The target is a phasin domain-containing protein from Xanthobacteraceae. Its binding site lies mostly on helices and is largely hydrophobic, mixing aliphatic and aromatic side chains with small alanines and glycines.

Target sequence: MADDPKLEIPPELRTIAEQGVDQARAAIDGFLNAAHKALDDAGRQLDVAHDSARDLGRTTLEFAEENIAAGFDFASRLAKASTVDEWARLHAEYVKEQASRLTEQAKTIGEHAGAATGLATGKKTGK

The starting design, a 78-residue minibinder: MLSAIRLMEDAVAKLDELTEAVIRDSGLSDDKRRIIRRSRSLLKSLFSRLKRAYLDFLERAEGGGDDDDSIIIIIRLL

Predicted complex (target, then binder):
């Protein structure tokens, strides 16, 4: 049977992609750190009654971090792929993994939003 | 910090060029082409949202970062 077609990635493109991903990841870490500080500053100004909103904000940021890390990992793997089949498989894996990740994140966000409004306990029956 | 966002965009653009070349030249099945388009869309959407959020954060900080900026960031994340 014929071999898998090889990806002929120019060495310059591979180097630019790898360096760009690494530098972008470092800059995004800085942004996420600044976002955490902004949430902490808001939390210091909020009283205990806003604990649920602070938890929702922190959880949302953590999920964004997971999504970003997965995206950069996928991009890095694509830059390193050596065959068309491996390249195609990486795409299929990312679609599957991202769909599962977003589903679990949505469940957790819904739980946090329900807790913040009291819906999780059902105490709002009849308003 | 802006140069890092530009490097990310350049990396994504180069991966796009590779994607188009592979799709054009490889004889991939329709199913593989569909998966690749979906994956590409997911990744580009993620980076677009990240860029927008980051630039919005920088603009708010330059415009006079205060407690209102923190509140807007929290609302956007919620």

All structures here are modeled, and every effect on binding is a computed estimate that no experiment has checked. Each mutant is built from and compared with the working design, the best so far. Replacements always refer to binder residues.

What does Asp67Phe do in the binder's third helix?

Prediction: Binding is essentially unchanged. The aspartate has no stable partner, while the phenylalanine rests against target Leu39 and Ala42, and binder Leu50 gains target Phe72. A ring suits this nonpolar patch, yet brings no clear benefit here. The starting design stays.

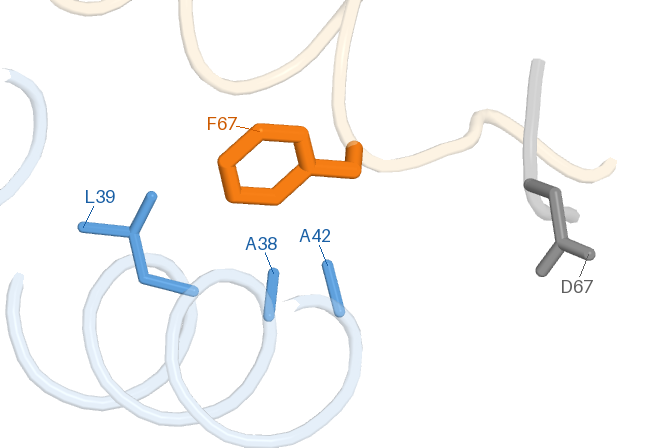
Asp67Phe near target Ala38, Leu39 and Ala42, with the old side chain overlaid in gray, the new one in orange and target residues in blue. These views use one predicted model apiece and draw its polar contacts as dashes; the text goes by what most predictions agree on, which may be fewer bonds.

How does Ala21Trp, in the first helix, fare?

Prediction: It performs about as well as the working design in silico. Alanine makes no lasting contact, whereas the much larger tryptophan reaches the target's loop at Glu8, Ile9 and Pro10. The added contact does not translate into a gain, and the replacement is set aside.

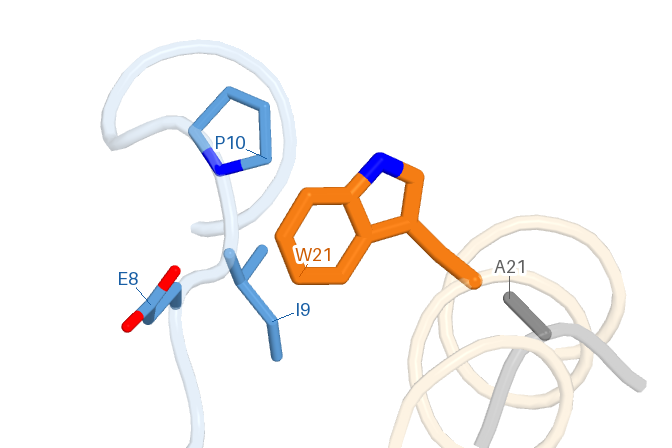
Ala21Trp beside target Glu8, Ile9 and Pro10.

What follows from Ser39Leu in the second helix?

Prediction: Binding is expected to weaken sharply. The serine sits against target His91 and hydrogen-bonds to it; with leucine, no reliable bound arrangement emerges. Leucine lacks the hydroxyl and needs more room, and either difference could be responsible.

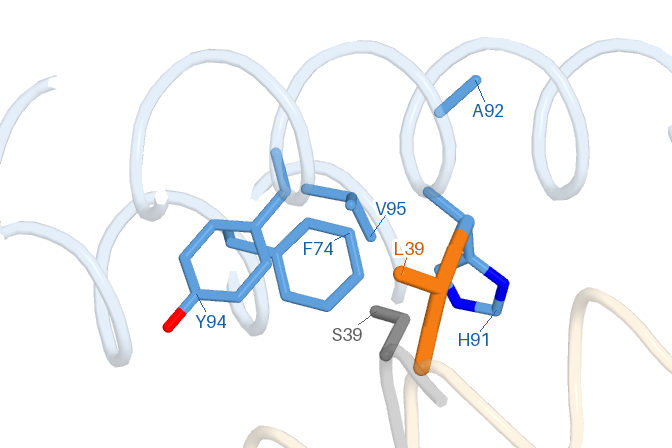
Ser39Leu among target Phe74, His91, Ala92, Tyr94 and Val95.

What happens with Leu7Asn/Leu15Arg in the first helix?

Prediction: This mutant underperforms badly in silico and cannot be placed on the target with confidence. Binder Leu7 only grazes target Gly20 and Gln23, while binder Leu15 lies against target Ala75. Putting a charge on that nonpolar surface is plausibly costly, but the two replacements are not separated.

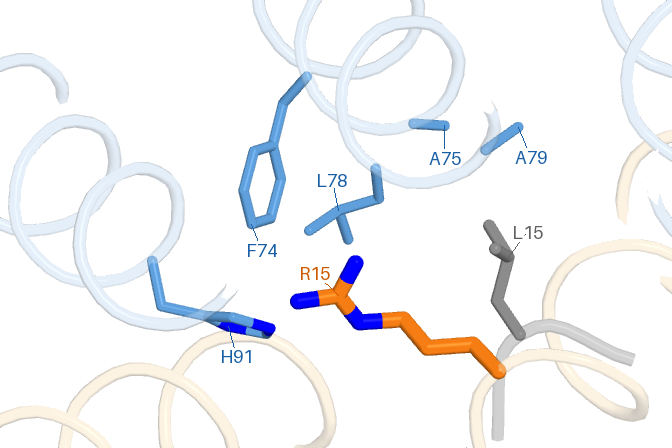
Leu15Arg, overlaid on the earlier pose, near target Phe74, Ala75 and Leu78.

How does the second helix respond to Leu50Gln?

Prediction: The replacement is expected to hurt greatly. Leucine nestles among target Ile28, Phe31 and Ile68, and the mutant has no well-defined binding mode. Glutamine is similar in size, but this hydrophobic cluster probably offers its amide no hydrogen-bond partner.

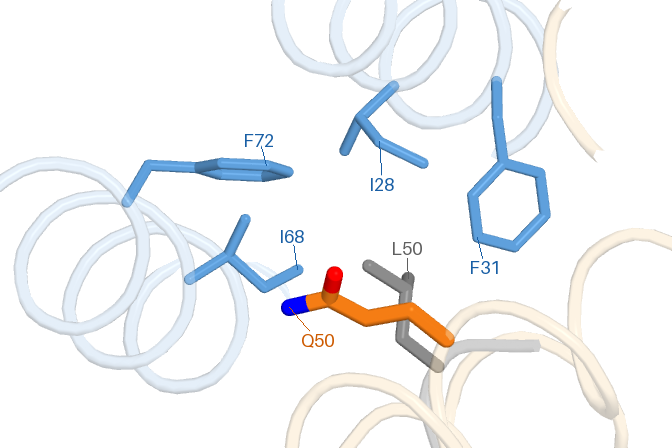
Leu50Gln, overlaid on the earlier pose, with target Ile28, Phe31, Ile68 and Phe72.

What about Ile36Phe/Leu42Tyr, also in the second helix?

Prediction: Modeled binding weakens severely. Binder Ile36 normally meets target Trp87 and His91, and binder Leu42 meets target Val95. With both rings present, the model finds no convincing complex. Crowding is a reasonable explanation, though it cannot be pinned on either position.

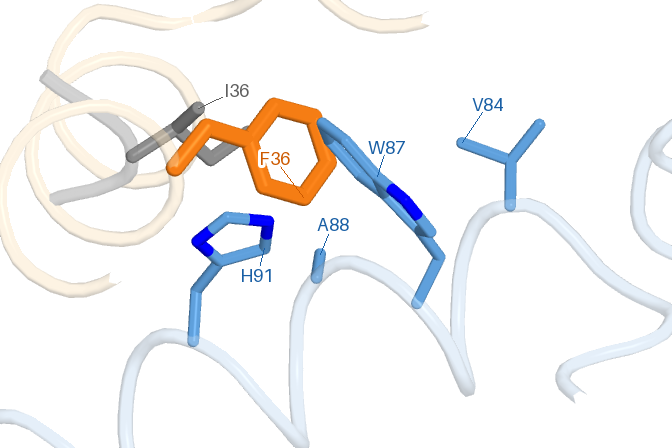
Ile36Phe, overlaid on the earlier pose, near target Val84, Trp87, Ala88 and His91.

What is the effect of Leu43Ala, midway along that helix?

Prediction: The mutant underperforms in silico, and its placement is uncertain. Leucine contacts target Gly71, Phe74 and Tyr94. Because glycine has no side chain, it leaves a hollow that leucine can probably fill and alanine cannot.

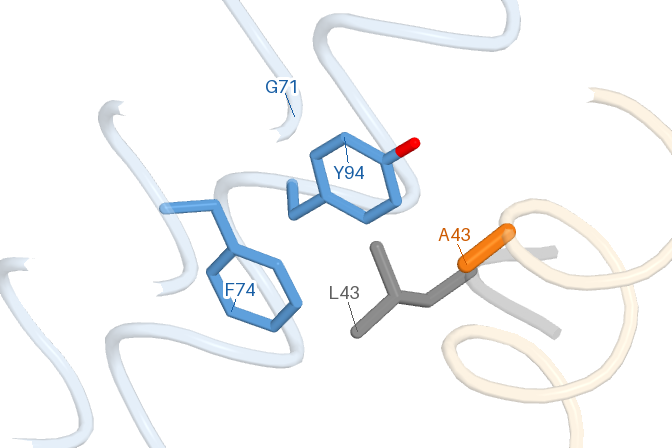
Leu43Ala facing target Gly71, Phe74 and Tyr94.

Does Met8Leu, in the first helix, matter?

Prediction: It outperforms the working design in silico. Both side chains touch target Ala24 and Phe72. Elsewhere, binder Ala11 gains target Gly20 and Val21, and binder Glu17 gains target Leu13, while binder Leu28 loses target Val84. The shorter, less flexible leucine may let the helix settle more snugly. This mutant becomes the working design.

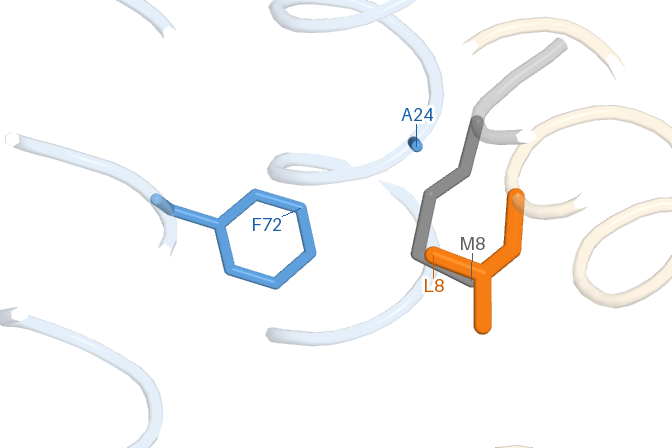
Met8Leu against target Ala24 and Phe72.

What comes of Ile36Val/Ser70Val, in the second and third helices?

Prediction: The pair is predicted to strengthen binding. Binder Val36 keeps the isoleucine's contacts with target Trp87 and His91. Binder Ser70 merely brushes target Ala38, whereas valine engages both Ala38 and Leu39, and binder Phe57 gains target Ala35 and Ala38. Better coverage of this nonpolar stretch could explain the result, but neither replacement is tested alone. Both join the working design.

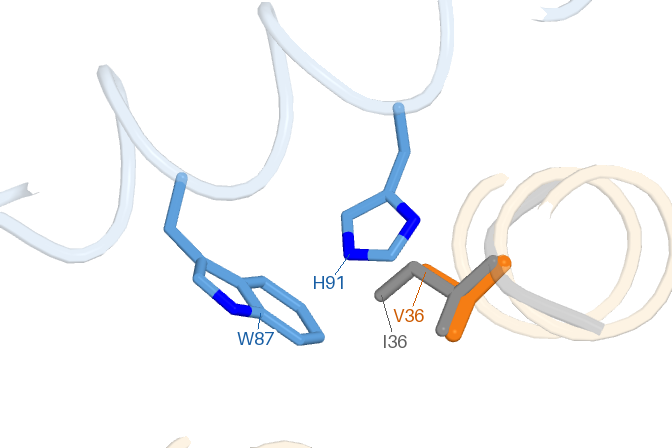
Ile36Val next to target Trp87 and His91.

How does Val22Ile fare, late in the first helix?

Prediction: Little changes in the expected binding. Valine touches target Leu7, Ile9 and Trp87; isoleucine keeps Leu7 and Trp87 but loses Ile9. The position seems to accept either branched hydrophobic residue, and valine stays.

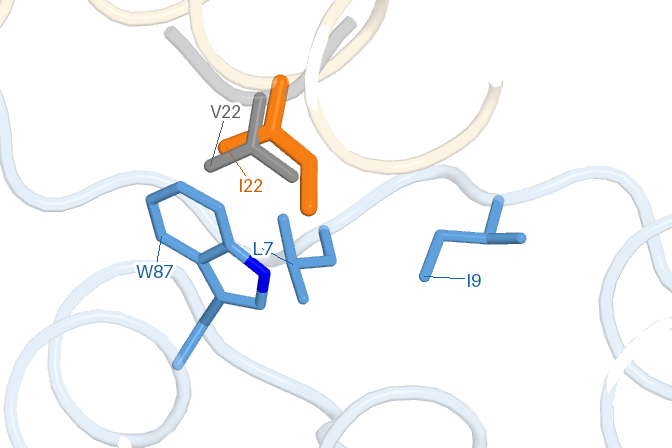
Val22Ile with target Leu7, Ile9 and Trp87.

What does Leu43Asp/Ala53Asp do in the second helix?

Prediction: The pair is expected to hurt a great deal, leaving no dependable model of the complex. Binder Leu43 gives up its place by target Gly71, Phe74 and Tyr94, while binder Ala53 had only slight contact with target Phe31. Burying carboxylates against such surfaces is generally unfavorable. The result fits the need for leucine suggested by Leu43Ala, although Ala53Asp may contribute.

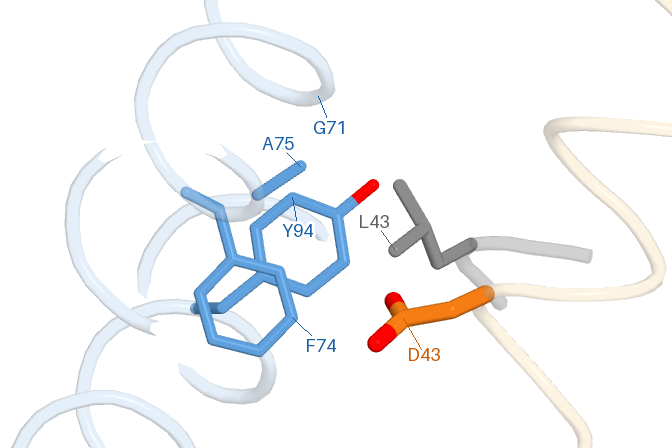
Leu43Asp, overlaid on the earlier pose, near target Gly71, Phe74, Ala75 and Tyr94.

What happens with Ala11Ser in the first helix?

Prediction: Binding is predicted to weaken. Alanine contacts target Val21, while serine contacts target Ala17 instead. Binder Leu7 loses target Ala24, and binder Lys14 loses target Ile16 and Ala17, though binder Phe47 gains target Gly71. Even a hydroxyl may be enough to unsettle this close, nonpolar meeting of helices.

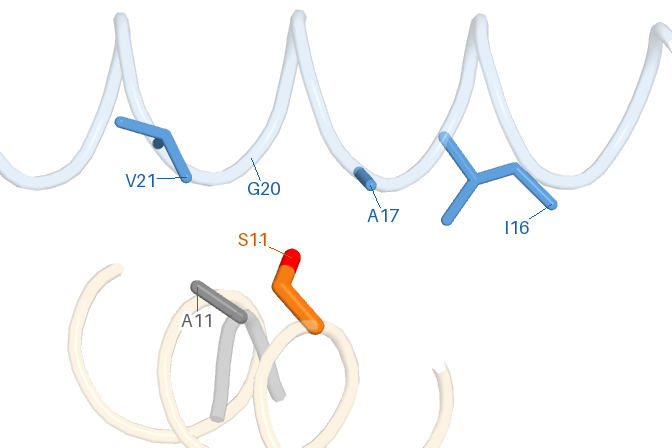
Ala11Ser facing target Ile16, Ala17, Gly20 and Val21.

How does Leu46Tyr, in the second helix, compare?

Prediction: It underperforms by a wide margin in silico. Tyrosine retains the leucine's contacts with target Asn67 and Ile68 and adds a hydrogen bond to the Ile68 backbone, but binder Ser39 loses target Phe74. These contacts hardly explain so large a drop; the ring may strain the fit.

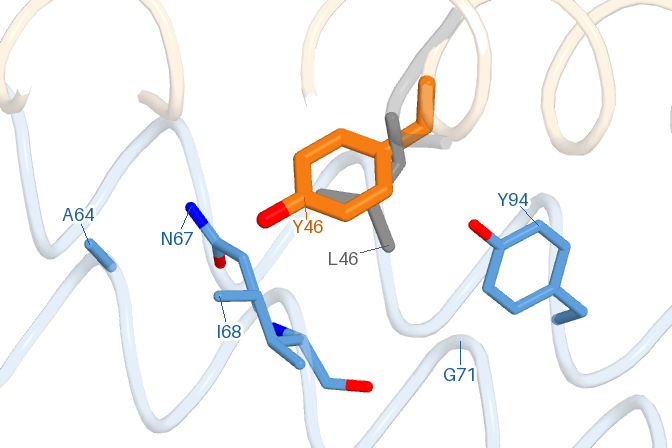
Leu46Tyr near target Ala64, Asn67, Ile68 and Gly71.

What is the effect of Leu8Tyr in the first helix?

Prediction: Binding is expected to become much weaker. In the working design, the leucine now touches target Phe72; tyrosine reaches Ala24 as well. However, binder Leu7, Leu15 and Glu17 lose target Ala24, Val21 and Leu13, respectively, while binder Ile74 gains target Ala35. Taken with Met8Leu, this suggests that a compact side chain lets the rest of the helix lie close.

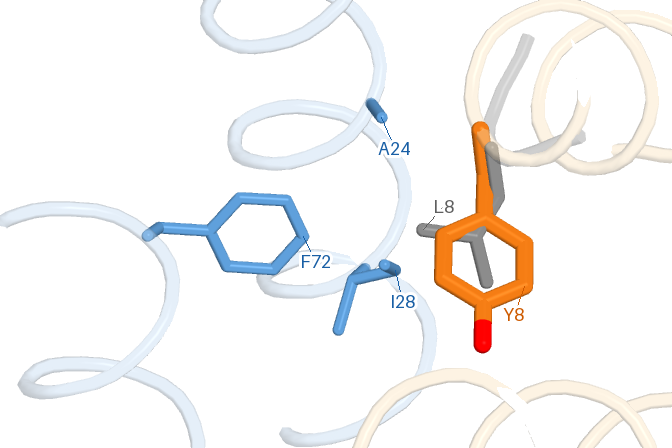
Leu8Tyr with target Ala24, Ile28 and Phe72.

What follows from Leu18Tyr/Val36Ile, in the first and second helices?

Prediction: This mutant underperforms in silico. Binder Tyr18 keeps the leucine's contact with target Ile9 and adds Leu13 and Trp87, while the restored Ile36 still meets target Trp87 and His91. Binder Leu7, Lys14 and Leu15 lose target Ala24, Ala17 and Val21, respectively. The tyrosine may displace the first helix, but undoing Ile36Val could also matter.

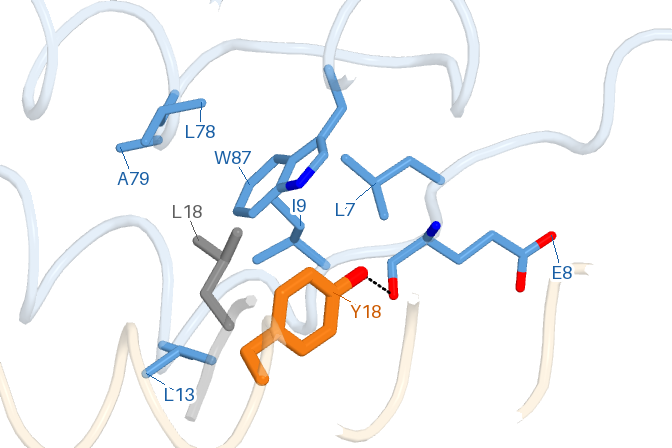
Leu18Tyr near target Ile9, Leu13 and Trp87.

What does Ala21Trp/Asp67Phe do in the first and third helices?

Prediction: The combination is expected to help. Where alanine had no stable partner, binder Trp21 lies against target Lys6, Ile9, Pro10 and Leu13, with a backbone hydrogen bond to Lys6. Binder Asp67 touched only target Ala42; phenylalanine spreads across target Leu39, Ala42, Gly43, Leu46, Ala53 and Arg54. Binder Val22 trades target Leu7 for Val84, while binder Leu18 and Leu43 lose target Ile9 and Tyr94, respectively.

Each replacement was neutral alone in the starting design, so the gain may depend on their pairing, on the replacements adopted since, or on both. The pair is kept.

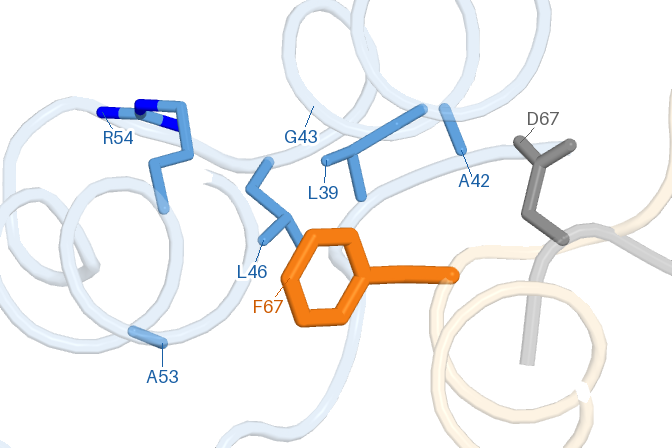
Asp67Phe, with the old binder overlaid on the new pose, among target Leu39, Ala42, Gly43, Leu46, Ala53 and Arg54.

The best design overall carries Met8Leu/Ala21Trp/Ile36Val/Asp67Phe/Ser70Val. It far outperforms the starting design in silico, and its interface is modeled with confidence.

Final sequence: MLSAIRLLEDAVAKLDELTEWVIRDSGLSDDKRRIVRRSRSLLKSLFSRLKRAYLDFLERAEGGGDFDDVIIIIIRLL

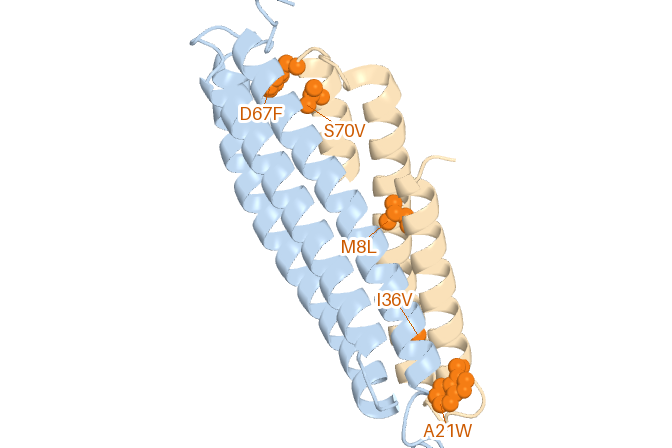
The whole final complex, with the target in pale blue, the binder in pale orange and side chains that differ from the start as orange spheres.

For this target, the predictions favor a closely fitted hydrophobic face with a central anchor on the second helix. That means leucine at binder position 43 over target Gly71 and Phe74, at 46 against target Asn67 and Ile68, and at 50 against target Ile28 and Ile68. Binder position 39 favors a small serine that hydrogen-bonds to target His91. The first helix does best with compact nonpolar residues: leucine at 8, alanine at 11, and valine or isoleucine at 22. Toward the ends of the interface, the models favor binder Trp21 together with Phe67, in a design that also carries Val36 with Val70.

The predictions argue against polar replacements at binder positions 11 and 50, shrinking 43, leucine at 39, and tyrosine at 8 or 46. Paired replacements also advise caution with charges at 15, 43 and 53, asparagine at 7, and rings at 18, 36 and 42. An added contact is no guarantee of better predicted binding, especially when neighboring residues lose their own.